Designing a minibinder for a bacterial plasmid stabilization protein

The target is a plasmid stabilization system protein from Bacteria candidate phyla.

Target sequence: MYQIILEKKVQKFLLKHKGQPLVAQFRQALTQLALNPYQNNLDIKILVGLPHSYRLRIGKWRFLYEIIDEKIIINFFDAGAR

Starting binder sequence: DNHSDDEKWGEYVKKANKEMIKLYKKYEKYMKKYRRLKRIISRLKAKGSSKKLIQKYQKKLKKVQKKLMPLFQKMLEIFFNQ

Folding the sequences together gives this model.
Amino acid sequence: MYQIILEKKVQKFLLKHKGQPLVAQFRQALTQLALNPYQNNLDIKILVGLPHSYRLRIGKWRFLYEIIDEKIIINFFDAGAR
Amino acid sequence: DNHSDDEKWGEYVKKANKEMIKLYKKYEKYMKKYRRLKRIISRLKAKGSSKKLIQKYQKKLKKVQKKLMPLFQKMLEIFFNQ
């Protein structure tokens, strides 16, 4: 199980949109990623040019994260409406 | 910017939210144990250790994950319901 970290920008984005259905979908995605970041049914693409970095799409939202396998950490560092 | 416990999960959950702080400290305690068990299992596999010995530590790892998942879910609940 990976530890999930939400950086300040991601926390602000999620709280700004509190109560929207996509927030619940993102919460479910966090649970799946924590259990297995490499085998899931999520809409994920590799970020070219950034090591160990990925984009998760939830509806019209995108979340950027990195995987730090040595520490068993998934760090979400960006979020936006595209 | 730093990975301080309170800043990661608590920017909009006030620093006086004793439940979140207590949960995060307990979560970190079990995450340390989880990382240690993962390293032990990795080293045992690299050494070609017996299947029985590896399974012993895999069972310990599963027990720690059972402690982690409820803590993780409760922290998400507090964060998303504030």

All structures and binding outcomes here are computed predictions, not measurements.

If L76Y were the only difference from the parent, meaning the best design so far, would binding stay the same? No, it is predicted to fall sharply. Leu76, on the binder's second helix, packs against Arg27 in a target helix. With tyrosine there, the complex has no reliable arrangement, perhaps because the site cannot take a bulky, rigid ring. The starting design remains the parent.

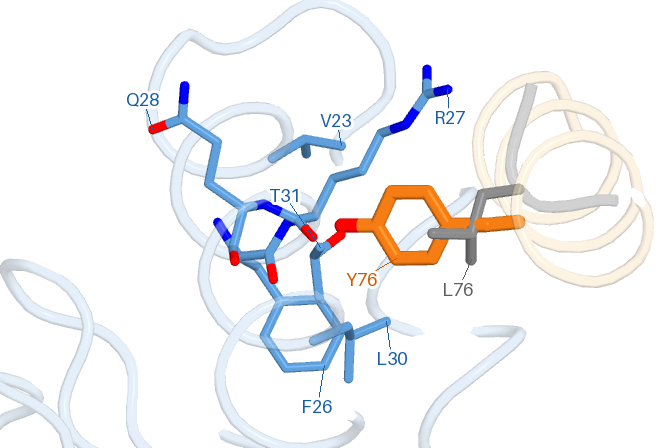
L76Y laid onto the parent's pose near target Arg27 and Leu30, with the old side chain gray, the new one orange and target residues blue. The close-ups each come from a single predicted structure, whose polar contacts are dashed; a bond that most other predictions lack is treated as absent in the text.

How does M31F affect the favourability of binding? It goes up in the prediction. Met31, on the binder's first helix, touches target Gln3. Phenylalanine keeps that contact and also reaches target Ile72, plausibly because its flat ring covers more of these strand residues. Elsewhere, binder Phe80 gains target Phe26 and Leu30, while binder Glu11 loses its salt bridge to target Lys8. This design becomes the parent.

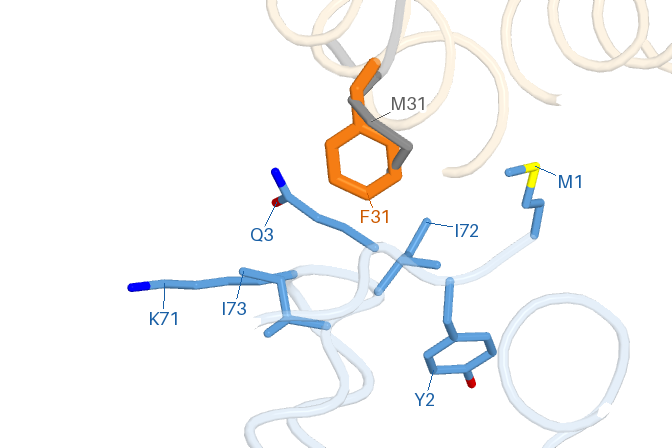
M31F beside target Gln3 and Ile72.

Does binding survive S4N/D6S/Y12W/M69L intact? Yes, it is predicted to stay about the same. The binder's positions 4 and 6 offer little contact before or after. Its new Trp12 packs on target Gln11, while Leu69 holds target Met1 but lets go of Leu35. The small gain and loss may cancel, and the parent is kept.

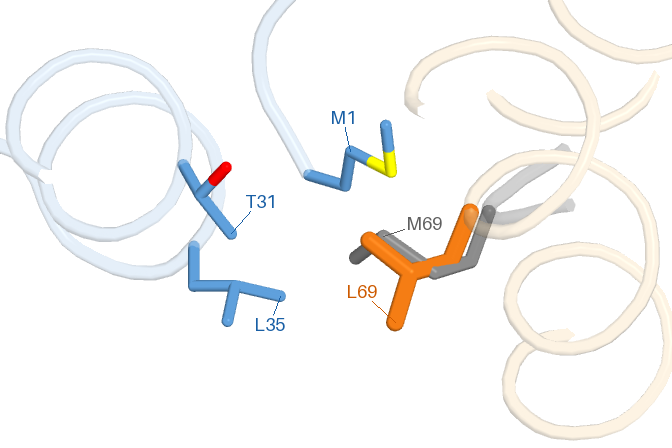
M69L with target Met1, Thr31 and Leu35.

Is E7S/Y12N/E77P/F80K expected to enhance or reduce affinity? It is expected to reduce it greatly, and no convincing complex emerges. Binder Phe80 normally lies among target Leu14, Val23, Phe26, Arg27 and Leu30, a largely hydrophobic patch ill suited to lysine's charge. Proline at 77 could also disrupt the binder's helix. With four mutations together, the blame cannot be assigned, and none is retained.

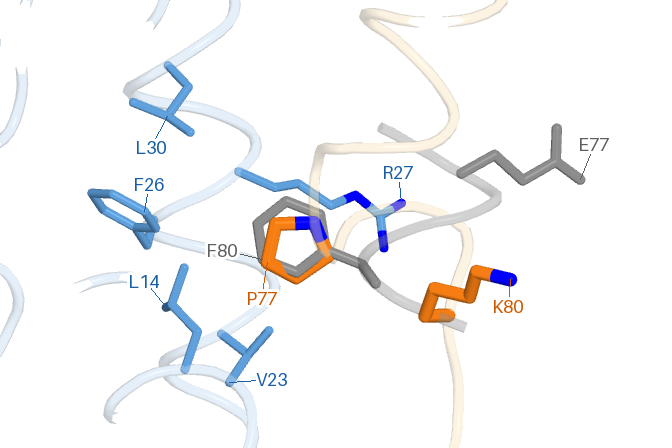
F80K and E77P near target Leu14, Val23, Phe26 and Arg27.

Would binding stay the same with W9L/Y12Q/Y34F? No, it is predicted to decrease. Binder Trp9 packs on target Leu6 and Gln11, whereas leucine makes no lasting contact, and position 12 loses its faint touch. Binder Phe34 still covers target Met1 and Ile72, but lacks the hydroxyl that hydrogen bonds to the Met1 backbone. Binder Gln65 picks up a bond to that backbone, yet the parent stays ahead.

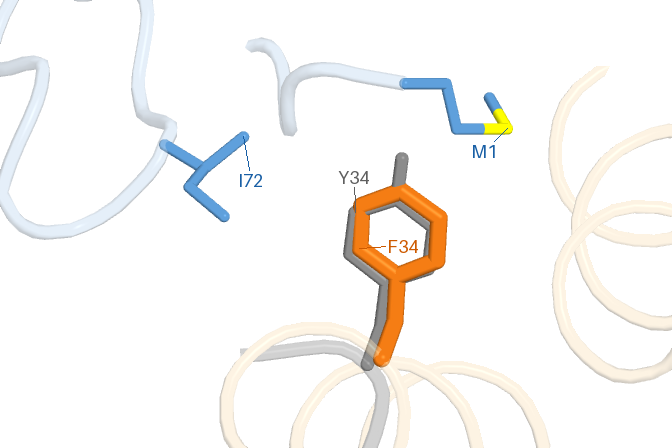
Y34F against target Met1 and Ile72.

What does K8E/Y34N/F80W do to the favourability of binding? The modelled favourability drops steeply, leaving no dependable pose. Binder Lys8 only grazes the target, so the aromatic positions are likelier explanations. Asparagine at 34 has no ring to lay on target Met1 and Ile72, and tryptophan may be too large for the patch that holds Phe80. The parent stands.

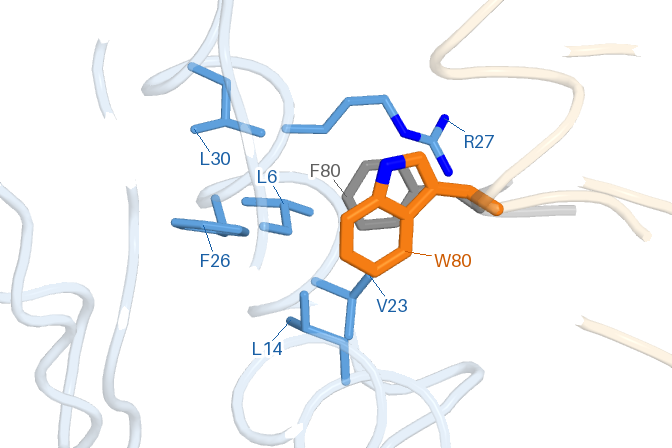
F80W among target Leu14, Val23, Phe26 and Leu30.

Does binding come through Y27I/L68V/F72Q/Q73Y intact? No, it is predicted to weaken. Binder Phe72 spans target Met1, Ile4, Leu30, Thr31 and Ala34. Glutamine instead hydrogen bonds to the backbone of target Tyr2 and Ile4, which may be poor payment for the lost hydrophobic cover. Binder Tyr73 gives up a hydrogen bond to target Thr31, Ile27 scarcely reaches target Gln3, and Val68 keeps target Met1. These mutations are dropped.

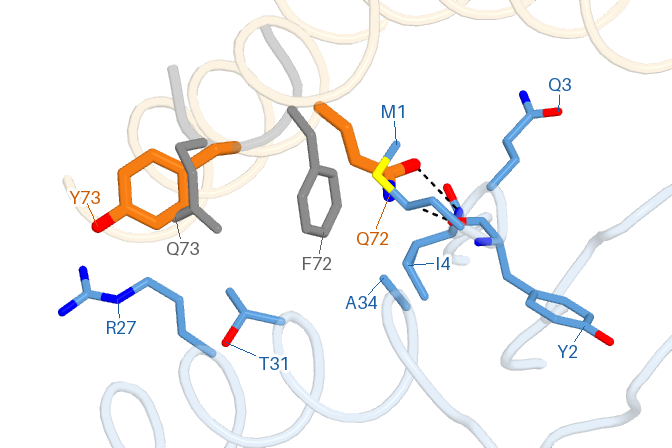
F72Q and Q73Y with target Tyr2, Ile4, Thr31 and Ala34.

Should we expect F79W to enhance or reduce affinity? We should expect it to reduce affinity. Phe79, near the end of the binder's second helix, packs on target Leu6, Gln11 and Leu14. Tryptophan loses Leu14, and the binder's Phe72 and Gln82 lose target Leu30 and Leu15, respectively. The bigger ring seems to unsettle the surrounding packing, so phenylalanine stays.

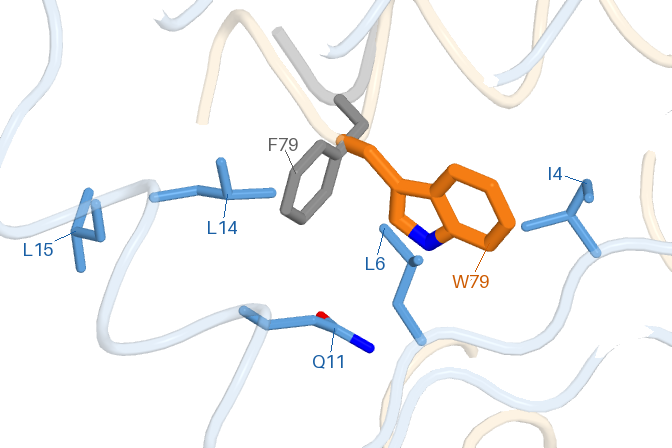
F79W near target Leu6, Gln11 and Leu14.

If W9L/R35Q/E77D were the only change, would binding be the same? No, it is predicted to increase. Binder Gln35 replaces arginine's packing on target Lys71 and Ile72 with a hydrogen bond to the Lys71 backbone. Binder Asp77 forms a salt bridge with target Arg27, which glutamate only brushed, and binder Gln73 bonds to that arginine too. These polar gains may outweigh the packing again lost at binder position 9. All three mutations enter the parent.

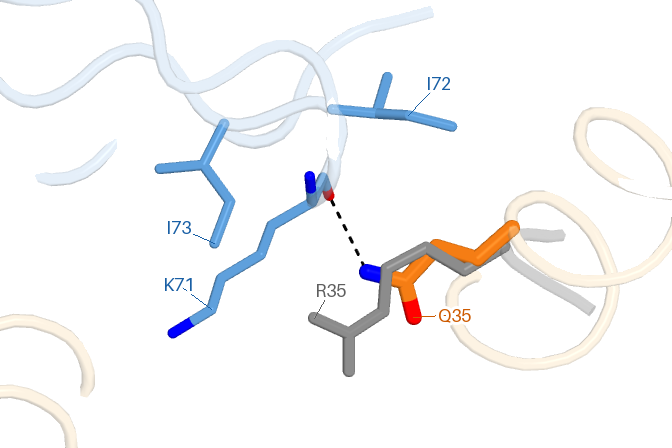
R35Q beside target Lys71 and Ile72.

How does the favourability of binding respond to E11D/Y12H/L76Y/F80L? It is predicted to go far down, with no trustworthy placement of the binder. The binder's positions 11 and 12 have no stable contacts to lose. L76Y, however, was damaging alone and could suffice here, so we learn little about leucine in Phe80's hydrophobic site. The parent is unchanged.

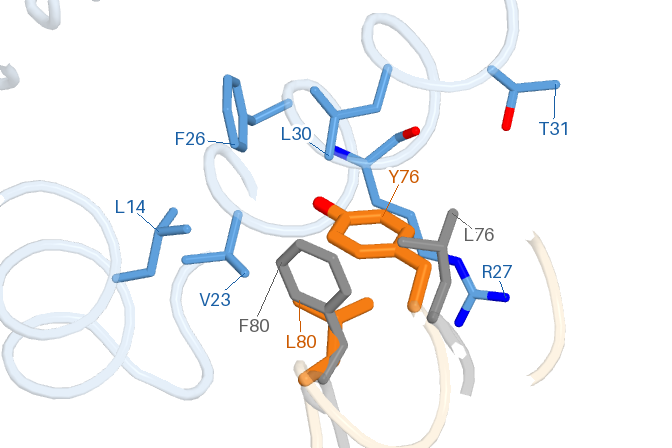
L76Y and F80L overlaid on the parent's pose near target Leu14, Phe26 and Arg27.

Does binding survive G10D/I21A/K38H? Yes, and it is predicted to improve. Binder Asp10 makes a salt bridge to target Lys12 where glycine made no contact. Binder Ala21, like isoleucine, stays clear of the target, and His38 takes over lysine's packing on target Ile72. The pose shifts: binder Asp6 also pairs with Lys12, and Val13 and Asn17 meet target Gln11, while Phe79 loses target Leu6 and Leu14. Matching acids to this lysine-rich helix probably helps, though no mutation is tested alone. This is the new parent.

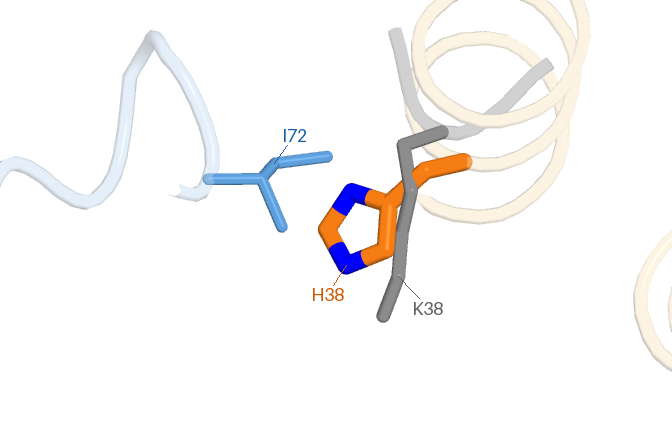
K38H against target Ile72.

Is Y24W/Q35I/L76F likely to raise or lower affinity? It is expected to lower it substantially. Binder Trp24 has less contact with target Gln3 than tyrosine did, and Ile35 cannot make glutamine's hydrogen bond to the target backbone. Binder Phe76 adds target Leu30 to Arg27, but more contact need not mean a better fit, and a ring here may crowd the interface. We keep the parent.

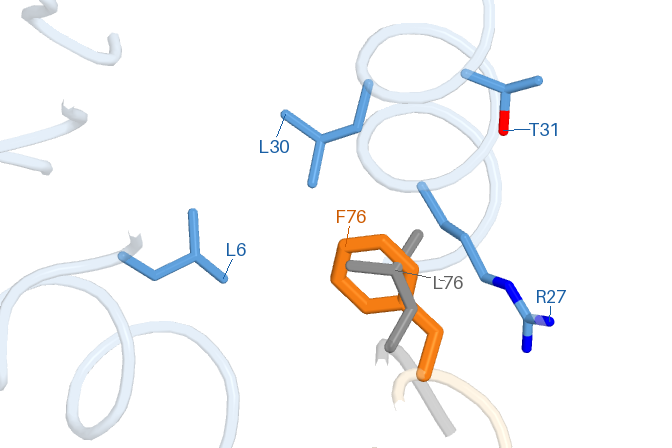
L76F with target Arg27 and Leu30.

Would L76E/F79N/F80D leave binding as it is? No, predicted binding collapses, and no credible complex remains. Three hydrophobic residues on the binder's second helix turn polar, two of them charged. Although target Arg27 is nearby, covering Leu14, Val23, Phe26 and Leu30 with such groups would probably cost too much in lost hydration. The design is discarded.

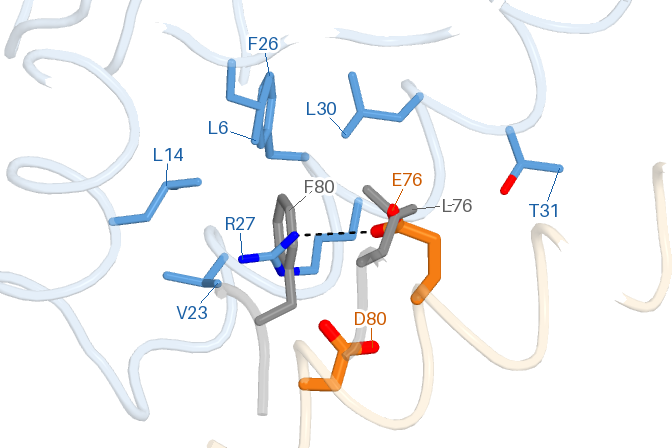
F80D and L76E near target Leu14, Val23, Arg27 and Leu30.

How is the favourability of binding affected by V13I? It is essentially unaffected in the prediction. Binder Val13 touches target Gln11, and the longer isoleucine adds Lys8, Lys12 and Leu15. Binder Leu9 also reaches target Leu15 and Lys16, but Asp6 loses its salt bridge to Lys12, possibly offsetting the extra packing. Valine remains in the parent.

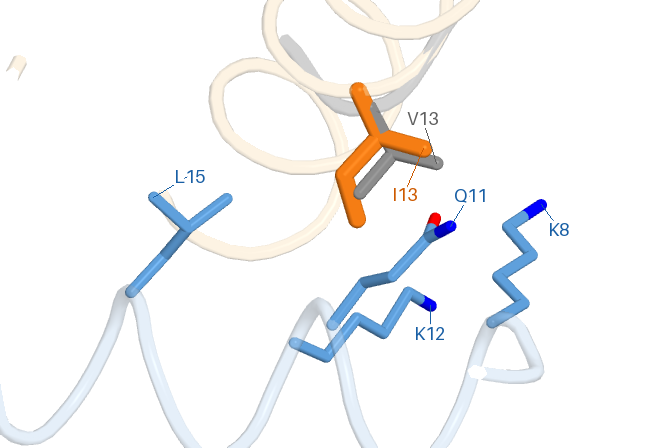
V13I among target Lys8, Gln11, Lys12 and Leu15.

Does binding hold up under D5E/Y12Q/V13I/N17H? Yes, and the computed binding improves. Binder Ile13 packs on target Gln11, Lys12 and Leu15, this time without the loss of Asp6's salt bridge. Binder His17 preserves the hydrogen bond to Gln11, Glu5 just reaches target Lys16, and Gln12 loosens its contact with Leu15. Since V13I alone was neutral, the gain seems to need at least one companion, but the contacts do not reveal which. All four are carried forward.

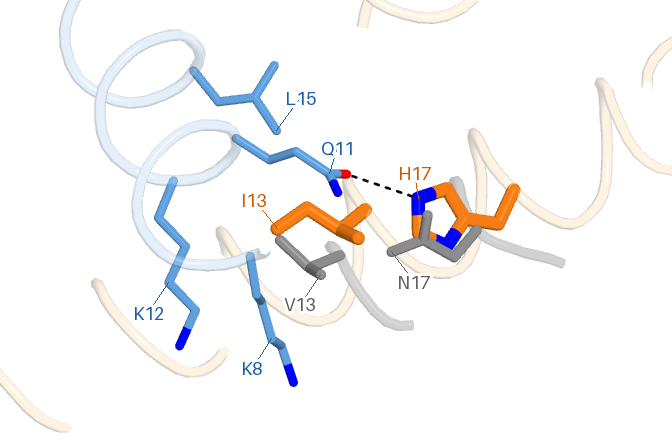
V13I and N17H facing target Gln11, Lys12 and Leu15.

Is E5Q/L9Q/L76F/F80M expected to be affinity-enhancing or affinity-reducing? It is expected to be strongly reducing. Binder Gln5 makes no lasting contact, Gln9 abandons leucine's packing on target Lys12, Leu15 and Lys16, and the salt bridges from binder Asp6 and Asp10 vanish. Binder Phe76 spreads onto target Val23, Phe26 and Leu30, while Met80 loses Arg27 and Leu30 and touches Lys18. Both helices are disturbed, so no single cause stands out. The parent is retained.

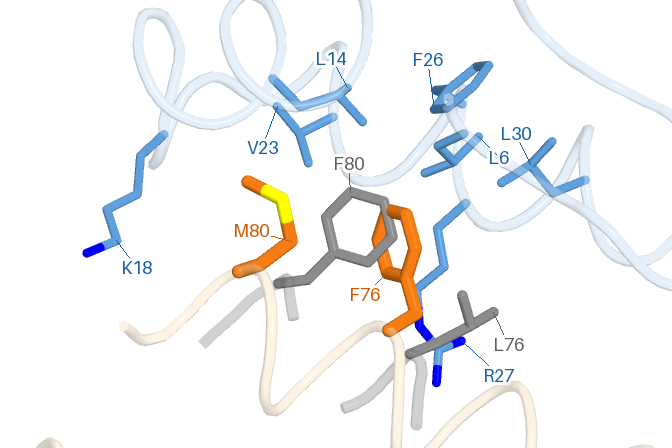
F80M and L76F with target Leu14, Lys18, Val23 and Leu30.

If only I13N/Y34T/F79S were changed, would binding remain the same? No, it is predicted to decrease drastically, with no clear binding pose. The binder's Ile13 and Phe79 both cover target Gln11 and Leu15, and its Tyr34 covers target Met1 and Ile72. Smaller polar residues probably strip packing from both ends of the interface at once. None is adopted.

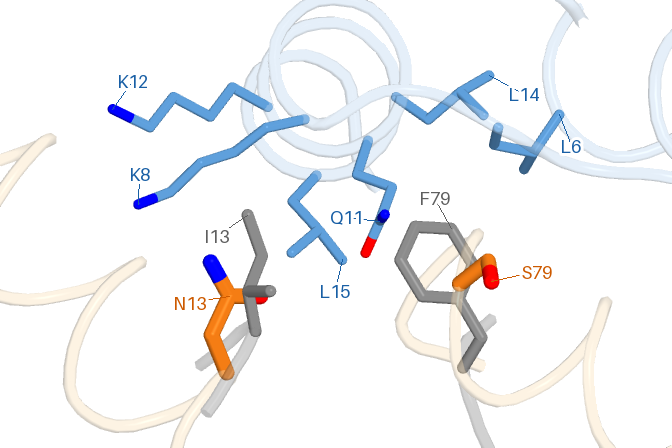
I13N and F79S superimposed on the parent's pose near target Gln11, Leu14 and Leu15.

Which way does F31Y/Q65V/L76W move the favourability of binding? It goes far down in the prediction. Binder Tyr31 adds hydrogen bonds to the backbone of target Lys71 and Ile72, while Val65 loses one to target Met1. Binder Trp76 extends onto target Phe26 and Leu30, and Phe80 leaves Arg27 for Leu15 and Lys18. Once more a ring at 76 accompanies a large loss, perhaps by displacing its neighbours. The parent stays.

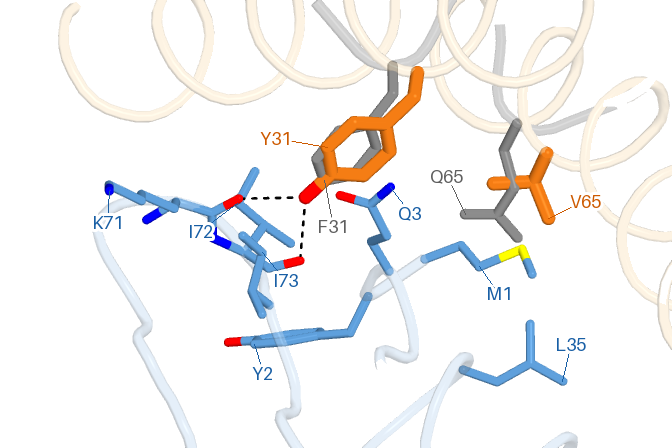
F31Y and Q65V near target Met1, Gln3, Lys71 and Ile72.

Does binding survive Q12L/E28Q/Y34F intact? Yes, the prediction is about level. Binder position 12 still only skims target Leu15, and Gln28 loses glutamate's hydrogen bond to target Gln3. Binder Phe34 keeps its packing on target Met1 and Ile72 without the backbone bond, suggesting that the ring matters more than the hydroxyl. The parent is kept.

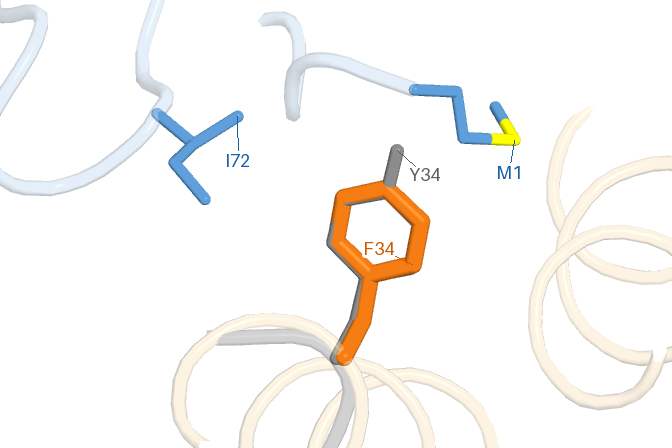
Y34F beside target Met1 and Ile72.

The best design overall is therefore the one that gained D5E/Y12Q/V13I/N17H, on top of M31F, W9L/R35Q/E77D and G10D/I21A/K38H. It is predicted to bind far better than the starting design, with a confidently modelled interface.

Final binder sequence: DNHSEDEKLDEQIKKAHKEMAKLYKKYEKYFKKYQRLHRIISRLKAKGSSKKLIQKYQKKLKKVQKKLMPLFQKMLDIFFNQ

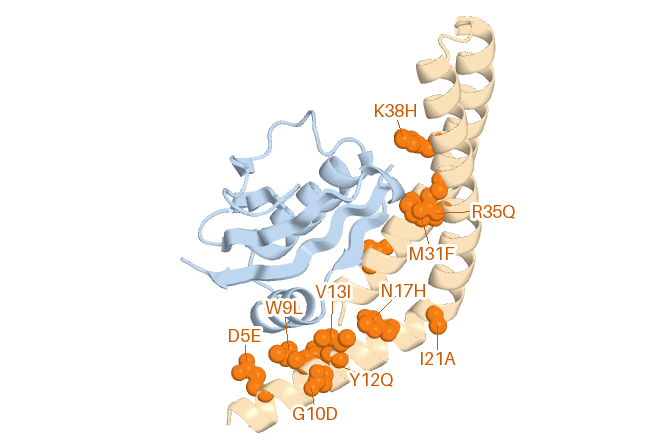
The whole final complex, with the target pale blue, the binder pale orange and side chains that differ from the start shown as orange spheres.

So what does this target want from a binder? The predictions favor a closely fitted hydrophobic face on the second helix: Phe72 over target Met1, Ile4, Leu30 and Ala34, Leu76 against target Arg27, Phe79 over target Gln11, Leu14 and Leu15, and Phe80 in the patch around target Leu14, Val23 and Leu30. On the first helix, they favor rings at 31 and 34 against target Gln3, Met1 and Ile72, with Phe31 the one gain traced to a single mutation.

Around this core, the favored designs match the target's charges and polar groups, although these features arrive in combinations. Binder Asp6 and Asp10 pair with the target's Lys8 and Lys12 region, and binder Asp77 with target Arg27. The binder's Gln35, His17 and Gln73 hydrogen bond to the target's Lys71 backbone, Gln11 and Thr31, respectively, while its Leu9 and Ile13 supply aliphatic packing on target Leu15.

The predictions argue against larger rings at binder positions 76 and 79, and against polar or charged replacements at 34, 72, 76, 79 and 80. Every design that replaces Phe80 fares much worse, though always alongside other mutations. Above all, they favor side chains that fit while preserving their neighbours' contacts over those that simply touch more of the target.